# Substitutions in a nanobody against a Streptomyces Beta-Ig-H3/fasciclin protein

A histidine sits in a loop beside the strands that form most of this site on the target, a Beta-Ig-H3/fasciclin protein from Streptomyces. All structures and outcomes described here were predicted, not measured.

Target sequence, possibly a single domain: MLTLARLARLGLAVGAAAVLAAGLSTSAQAATGALRYFSISGQEFRITNPSDNVCINLQVRPDLIANQTDKTMSVYSGADCTAFVLNLEPGRSVAHIGGPRSVRFIG

Starting nanobody: QVQLQESGGGLVQPGGSLRLSCAASGFTISGYFMSWVRQAPGEGREWVSDIYVKYNFPFYADSVKGRFTIARDNVKNTLYLLMDSLKSDDTAVYYCARGPRGYESGSGGYDHWGQGTQVTVSS

Structure prediction before any mutation:
Amino acid sequence: MLTLARLARLGLAVGAAAVLAAGLSTSAQAATGALRYFSISGQEFRITNPSDNVCINLQVRPDLIANQTDKTMSVYSGADCTAFVLNLEPGRSVAHIGGPRSVRFIG
Amino acid sequence: QVQLQESGGGLVQPGGSLRLSCAASGFTISGYFMSWVRQAPGEGREWVSDIYVKYNFPFYADSVKGRFTIARDNVKNTLYLLMDSLKSDDTAVYYCARGPRGYESGSGGYDHWGQGTQVTVSS
């Protein structure tokens, strides 16, 4: 929440919101933290600061998937965010849910 | 028959340490989330820690982070809680619990519970 007022602490004579555009050139919207998941063979996979609002296909079907980010993660059993399974809140993890194939962080 | 048996509770002084054990039988702990949950007198049950045993992947409540360590021994089929820097408000009955398949960490939906072991922290 935030943010506009902090970026707009400039001279008061301007009536425009143009200042907003200068601050938004970029950073992909991203969750902060890590998505971590483990294959059934025990190999760990990690995505640091994953992009939000885009579908992320997992490299393997996880036995355990953990949302160690600050944003809710929707979990899907199919690729390309098809076949929704559950939402996994920040800090939560789950195992044995059929080896999901994709996730999407909700920004 | 799934059974969980806790032991190792006792009376300790503030700042002291204890190790709790939970011996499991009737199943292999490596395939599950295993948990410690505590209940202080007159209070509801409070989640303390989970571990997904197979990957040694632990989780902690903020109230115990940095002081408590969950651990396991797959050969003995036993879960542990190593408690350091104990305070009076850690006084509670400590339960071992098993998360069912599909368990989400911290959700509280356990399918088996032990009988509990009392921990009392007082001078």
């Amino acid at each position: 929440m935030l943010t506009l007022a902090r970026l707009a602490r400039l001279g008061l004579a301007v009536g425009a919101a143009a200042v907003l555009a200068a601050g938004l050139s970029t950073s992909a919207q991203a969750a902060t933290g890590a998505l971590r998941y483990f294959s059934i063979s025990g190999q760990e996979f990690r995505i640091t600061n994953p992009s939000d609002n885009v579908c992320i296909n997992l490299q393997v079907r996880p036995d355990l998937i953990a949302n160690q980010t600050d944003k809710t993660m929707s979990v899907y059993s199919g690729a390309d965010c098809t076949a929704f399974v559950l939402n996994l809140e920040p800090g939560r993890s789950v195992a044995h849910i059929g080896g999901p194939r994709s996730v999407r962080f909700i920004g | 028959q799934v059974q969980l048996q806790e032991s190792g509770g006792g009376l300790v002084q503030p700042g002291g340490s204890l190790r709790l054990s939970c011996a499991a039988s009737g199943f292999t702990i490596s395939g599950y989330f295993m948990s410690w949950v505590r209940q202080a007198p007159g209070e509801g049950r409070e989640w303390v820690s989970d571990i997904y045993v197979k990957y040694n992947f632990p989780f902690y409540a903020d109230s115990v982070k940095g002081r408590f360590t969950i651990a396991r021994d797959n050969v003995k089929n036993t879960l542990y809680l190593l408690m350091d820097s104990l305070k009076s408000d850690d006084t509670a009955v400590y339960y071992c619990a098993r998360g069912p398949r599909g368990y989400e960490s911290g959700s509280g939906g356990y399918d088996h519970w032990g009988q509990g072991t009392q921990v009392t922290v007082s001078s």

Numbering is sequential along each chain. Initially, the binder's CDR2 covered target F38, D63 and L64, while CDR3 ran along target R92 to H96. Each candidate modified the running best; substituted residues are the binder's, and the residues they touched are the target's.

## F33Y, F57L and S107Q

F33 in CDR1 touched L64 and V94, F57 in CDR2 covered R36, F38, L64 and A66, and S107 in CDR3 grazed R92. The candidate scored below the starting design. No reliable pose emerged to explain why.

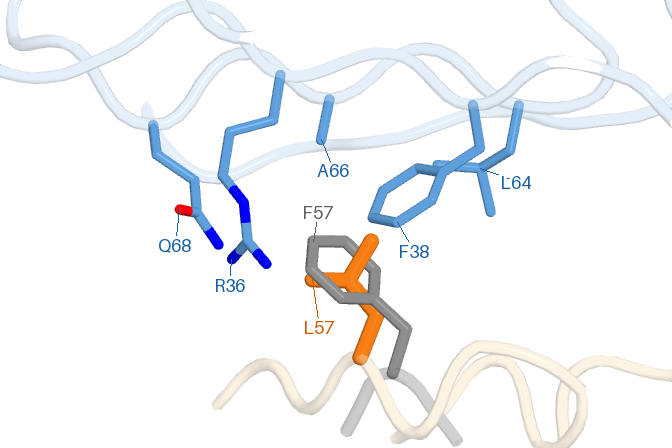
F57L near target R36, F38, L64 and A66, with the old side chain gray, the new orange and the target blue. In every panel, a dashed line is a polar contact in that particular model; only those that persist from model to model count as bonds in the text.

## Y55F, R101N and Y103I

Y55 in CDR2 lay against F38, G42, D63 and L64, hydrogen bonding to D63 and the S39 backbone. In CDR3, R101 touched H96 and Y103 skimmed S93 to A95. Predicted binding was weaker, and an uncertain pose left the cause open.

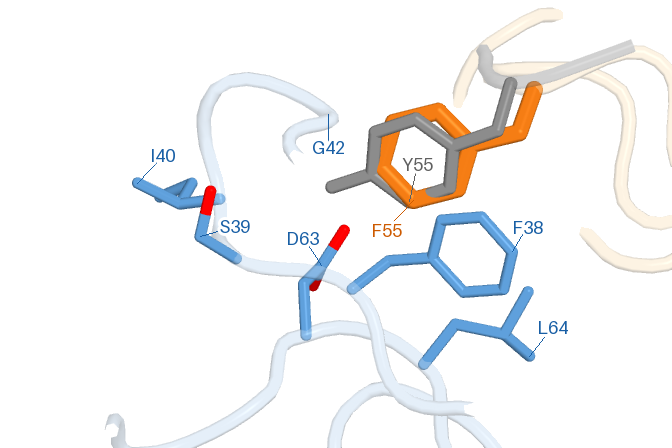
Y55F near target F38, S39, D63 and L64.

## E104V

E104 in CDR3 touched L88 and formed a salt bridge with R92. The modelled interaction got stronger, making this the running best. Valine rested on R92 and V94, and binder S105 settled against target S93. A compact, uncharged side chain may suit this partly nonpolar patch better than a flexible acid.

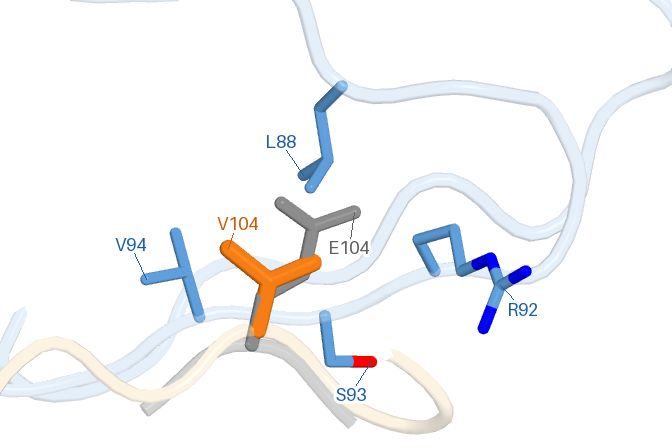
E104V near target L88, R92 and V94.

## F33Y, Y55I and S107A

F33 touched L64, S93 and V94, Y55 retained its original contacts, and S107 brushed R92. Together the substitutions were predicted to be advantageous and were carried forward. Y33 hydrogen bonded to S93 and the V94 backbone, while I55 kept only the packing against F38 and L64. The new hydroxyl may have helped, and the hydrogen bonds of Y55 were apparently dispensable in this combination.

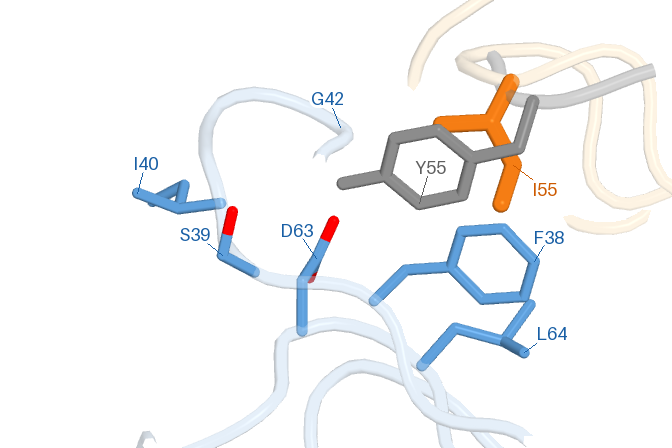
Y55I near target F38, S39, D63 and L64.

## G31P, I55L and G106P

G31 in CDR1 grazed H96, I55 touched F38 and L64, and the backbone of G106 in CDR3 bonded to R92. This candidate scored below the running best. Those contacts survived, but others went, including the packing of binder Y52 against target H96. The rigid prolines may have shifted the loops.

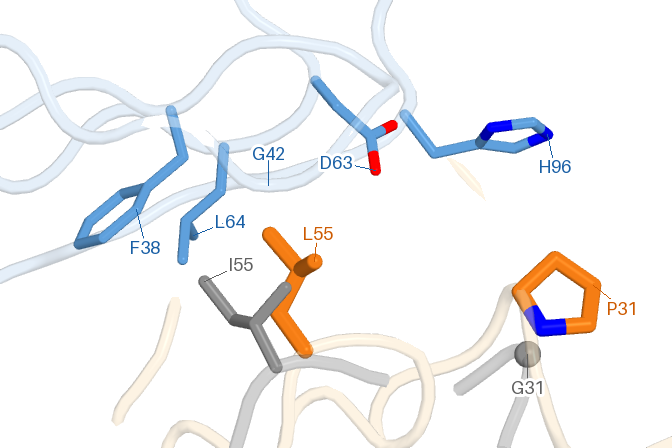
I55L and G31P with target F38, L64 and H96.

## F59A, G99P and G102T

F59 in CDR2 touched G91; in CDR3, G99 had no lasting contact and G102 skimmed V94 to I97. Predicted binding was much stronger, and this became the running best. T102 hydrogen bonded to the H96 backbone, and the backbones of binder R101 and Y103 gained bonds to target H96 and A95, respectively. Neither A59 nor P99 steadily touched the target. Replacing two glycines plausibly stiffened CDR3, although no substitution was tested alone.

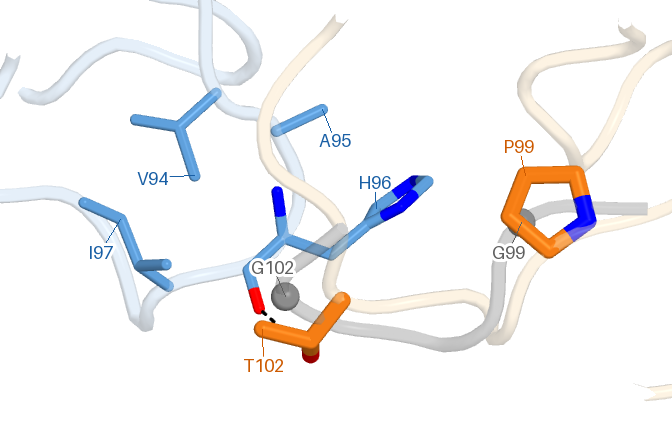
G102T and G99P with target V94 to I97.

## Y33F, T102N and S105G

Y33 bonded to S93 and V94, T102 bonded to H96, and S105 paired backbones with S93. The modelled interaction got far weaker. F33 offered only packing, N102 and G105 scarcely reached the target, and binder Y103 lost its bond to target A95. Losing this hydrogen-bond network was the likely cause.

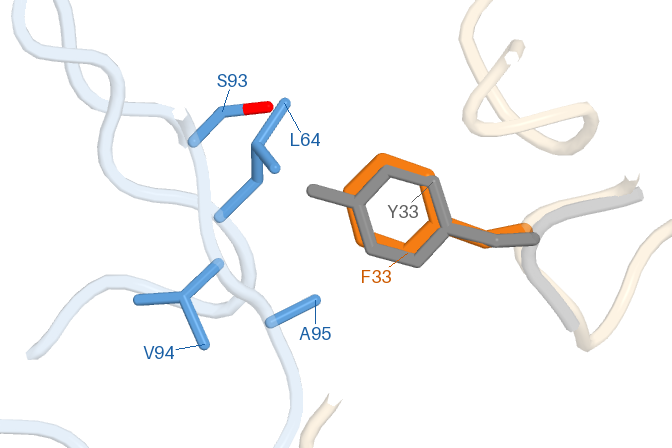
Y33F near target L64 and S93 to A95.

## V104I

V104 rested on R92 and V94. Isoleucine was predicted to be tolerated, without gain, so valine stayed. The larger side chain kept both partners, suggesting room for it, although binder Y103 lost its bond to target A95.

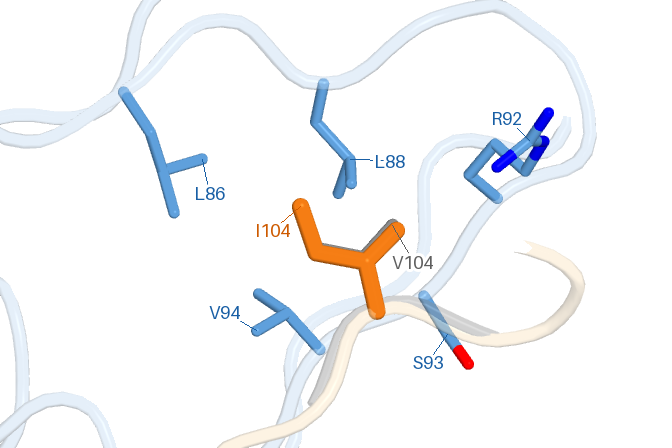
V104I near target L88, R92 and V94.

## S105G

S105 lay against S93 and paired with its backbone. With glycine, predicted binding was weaker. The pairing persisted but the packing vanished, as did a hydrogen bond from binder R101 to target H96. Serine may help hold the loop in place.

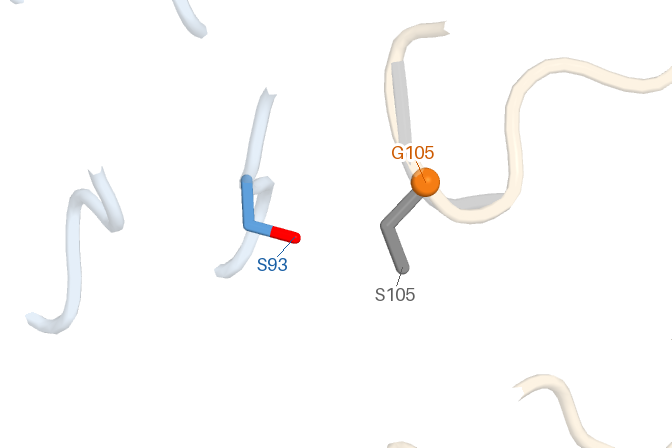
S105G beside target S93.

## I55N, F57E and S105N

I55 and F57 shared F38 and L64, while S105 held S93. The combination was predicted to be severely damaging. The binder adopted another pose, with E57 forming a salt bridge to R92 and neither asparagine in steady contact. Polar side chains probably suit the hydrophobic patch poorly.

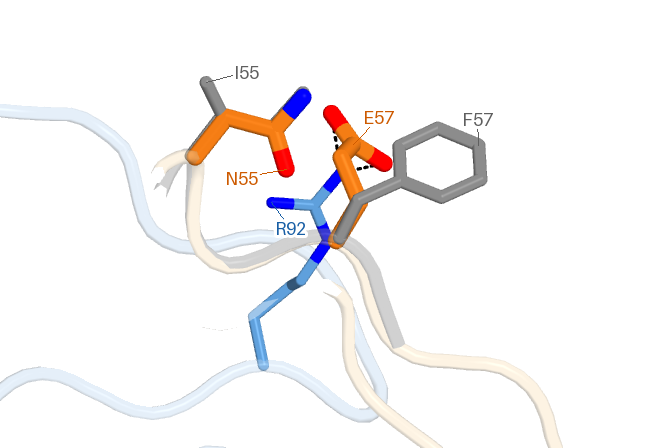
F57E and I55N with target R92, the old binder overlaid on the new pose.

## Y33H, Y52L and G106W

Y33 bonded to S93 and V94, and G106 grazed R92. Y52 in CDR2 bonded to D63 and H96 and also touched L64 and A95. The modelled interaction got weaker. H33 kept the S93 bond and W106 reached G91 and R92, but L52 retained only L64, and binder K54 lost its salt bridge to target D63. The polar losses may have outweighed the added packing.

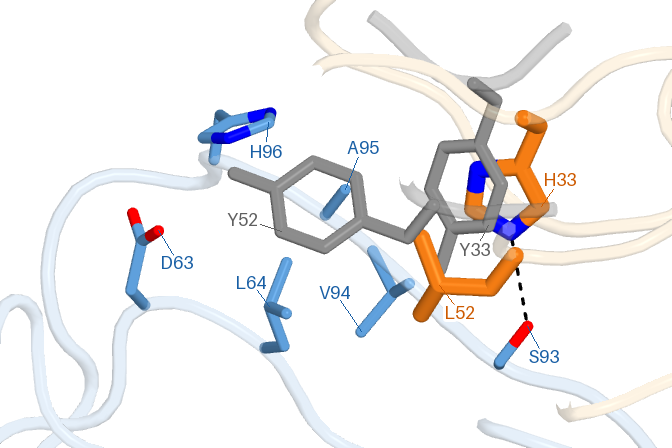
Y52L and Y33H with target D63, L64, S93 and H96.

## G31E, Y33E and V104I

G31 brushed H96, Y33 bonded to S93 and V94, and V104 touched R92 and V94. The candidate scored far below the running best. Neither glutamate engaged the target firmly, and binder R101 lost contacts with target H96. Since V104I alone was tolerated, the glutamates were probably responsible.

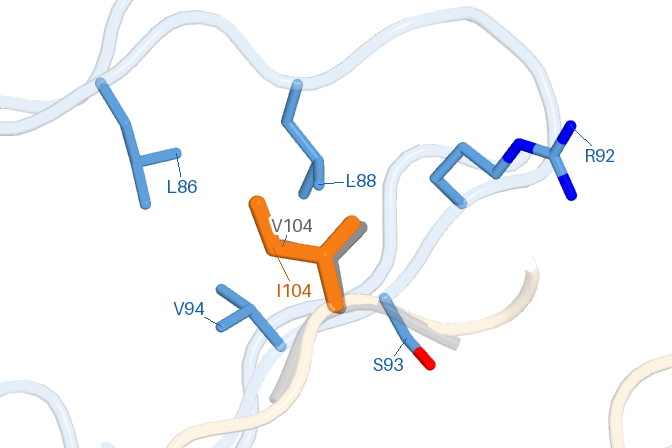
V104I near target L86, R92 and V94.

## V104T

V104 again started against R92 and V94. Threonine scored about level and was not adopted. It kept only V94, suggesting that a β-branched shape matters more here than strict hydrophobicity.

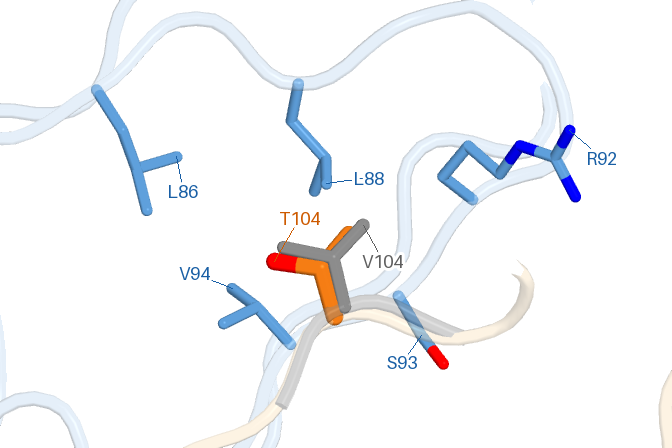
V104T near target L88, R92 and V94.

## Y52L, F57I and Y103R

Y52 bridged D63 and H96, F57 covered the F38 patch, and Y103 paired backbones with A95. Predicted binding was far weaker. Without a dependable pose, the loss could not be traced to particular contacts.

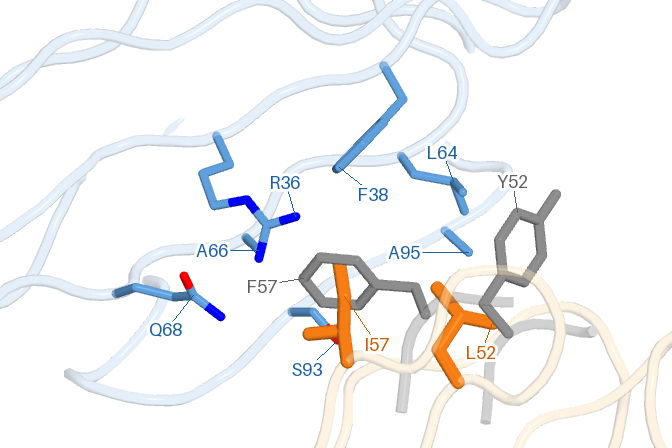
F57I and Y52L with target R36, F38, L64 and A95.

## G106D

G106 only just reached R92. Aspartate left predicted binding essentially unchanged, so glycine stayed. D106 formed a salt bridge with R92, whose benefit was perhaps offset by the cost of shedding water.

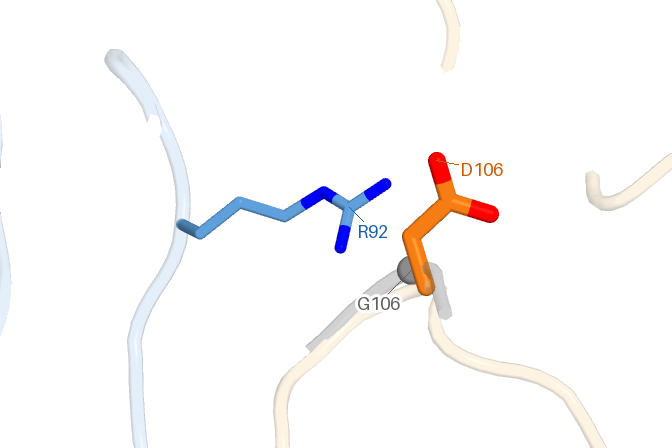
G106D beside target R92.

## F57V

F57 spanned R36, F38, L64 and A66. Valine was predicted to be damaging. It kept F38 and L64 but not R36 or A66, implying that this broad surface rewards the reach of a ring.

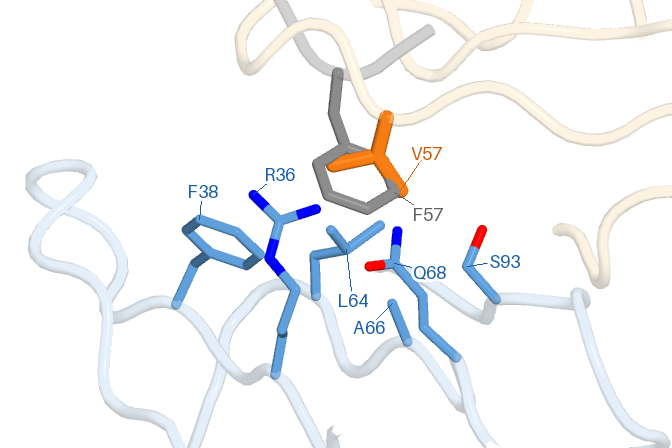
F57V near target R36, F38, L64 and A66.

## Y33M, R101E and S105R

Y33 and S105 both bonded to S93, and R101 held H96. The modelled interaction got much weaker. No trustworthy pose was obtained, so the reason remained unclear.

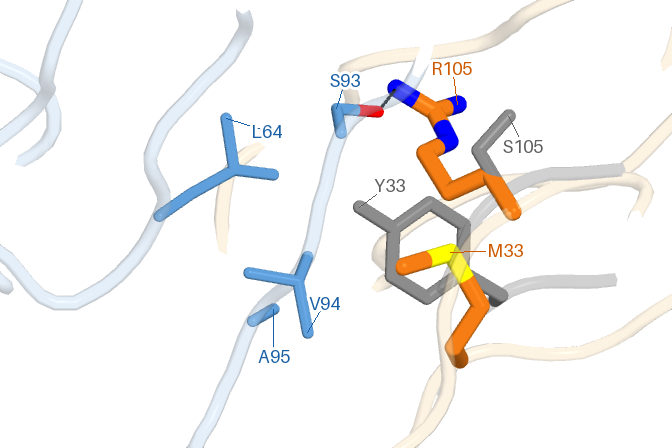
S105R and Y33M with target L64 and S93 to A95.

## The resulting design

The best design carried F33Y, Y55I, F59A, G99P, G102T, E104V and S107A. It scored far above the start, with a confidently predicted interface.

Final sequence: QVQLQESGGGLVQPGGSLRLSCAASGFTISGYYMSWVRQAPGEGREWVSDIYVKINFPAYADSVKGRFTIARDNVKNTLYLLMDSLKSDDTAVYYCARPPRTYVSGAGGYDHWGQGTQVTVSS

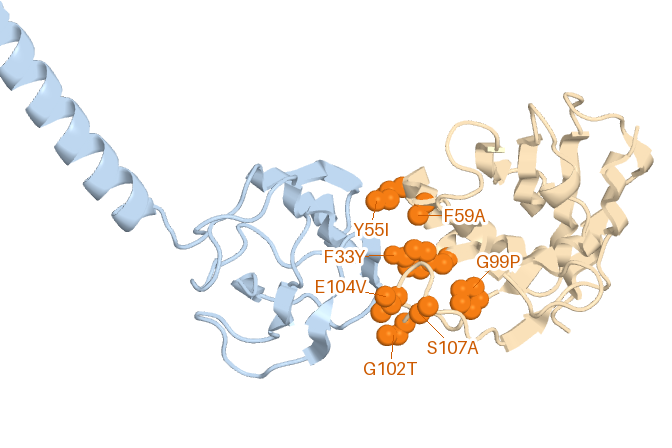
The final complex, with the target pale blue, the binder pale orange and substituted side chains as orange spheres.

The predictions favor a binder that covers the target's hydrophobic F38 and L64 patch while hydrogen bonding along target S93 to H96. On the patch, binder position 57 prefers a broad ring such as phenylalanine, and position 55 accepts isoleucine. Beside it, binder Y52 links target D63 and H96, and binder K54 supplies a positive charge for D63. Along the strand, the favored binder combines hydroxyl-bearing Y33, T102 and S105 with R101 against target H96, backbone pairing at position 103, and an uncharged β-branched residue at 104.

The predictions disfavor shrinking binder F57 to valine or S105 to glycine. Less certainly, because the substitutions came in groups, they disfavor polar residues on the hydrophobic patch, acids in CDR1 and leucine at position 52. Salt bridges to target R92 brought no predicted advantage.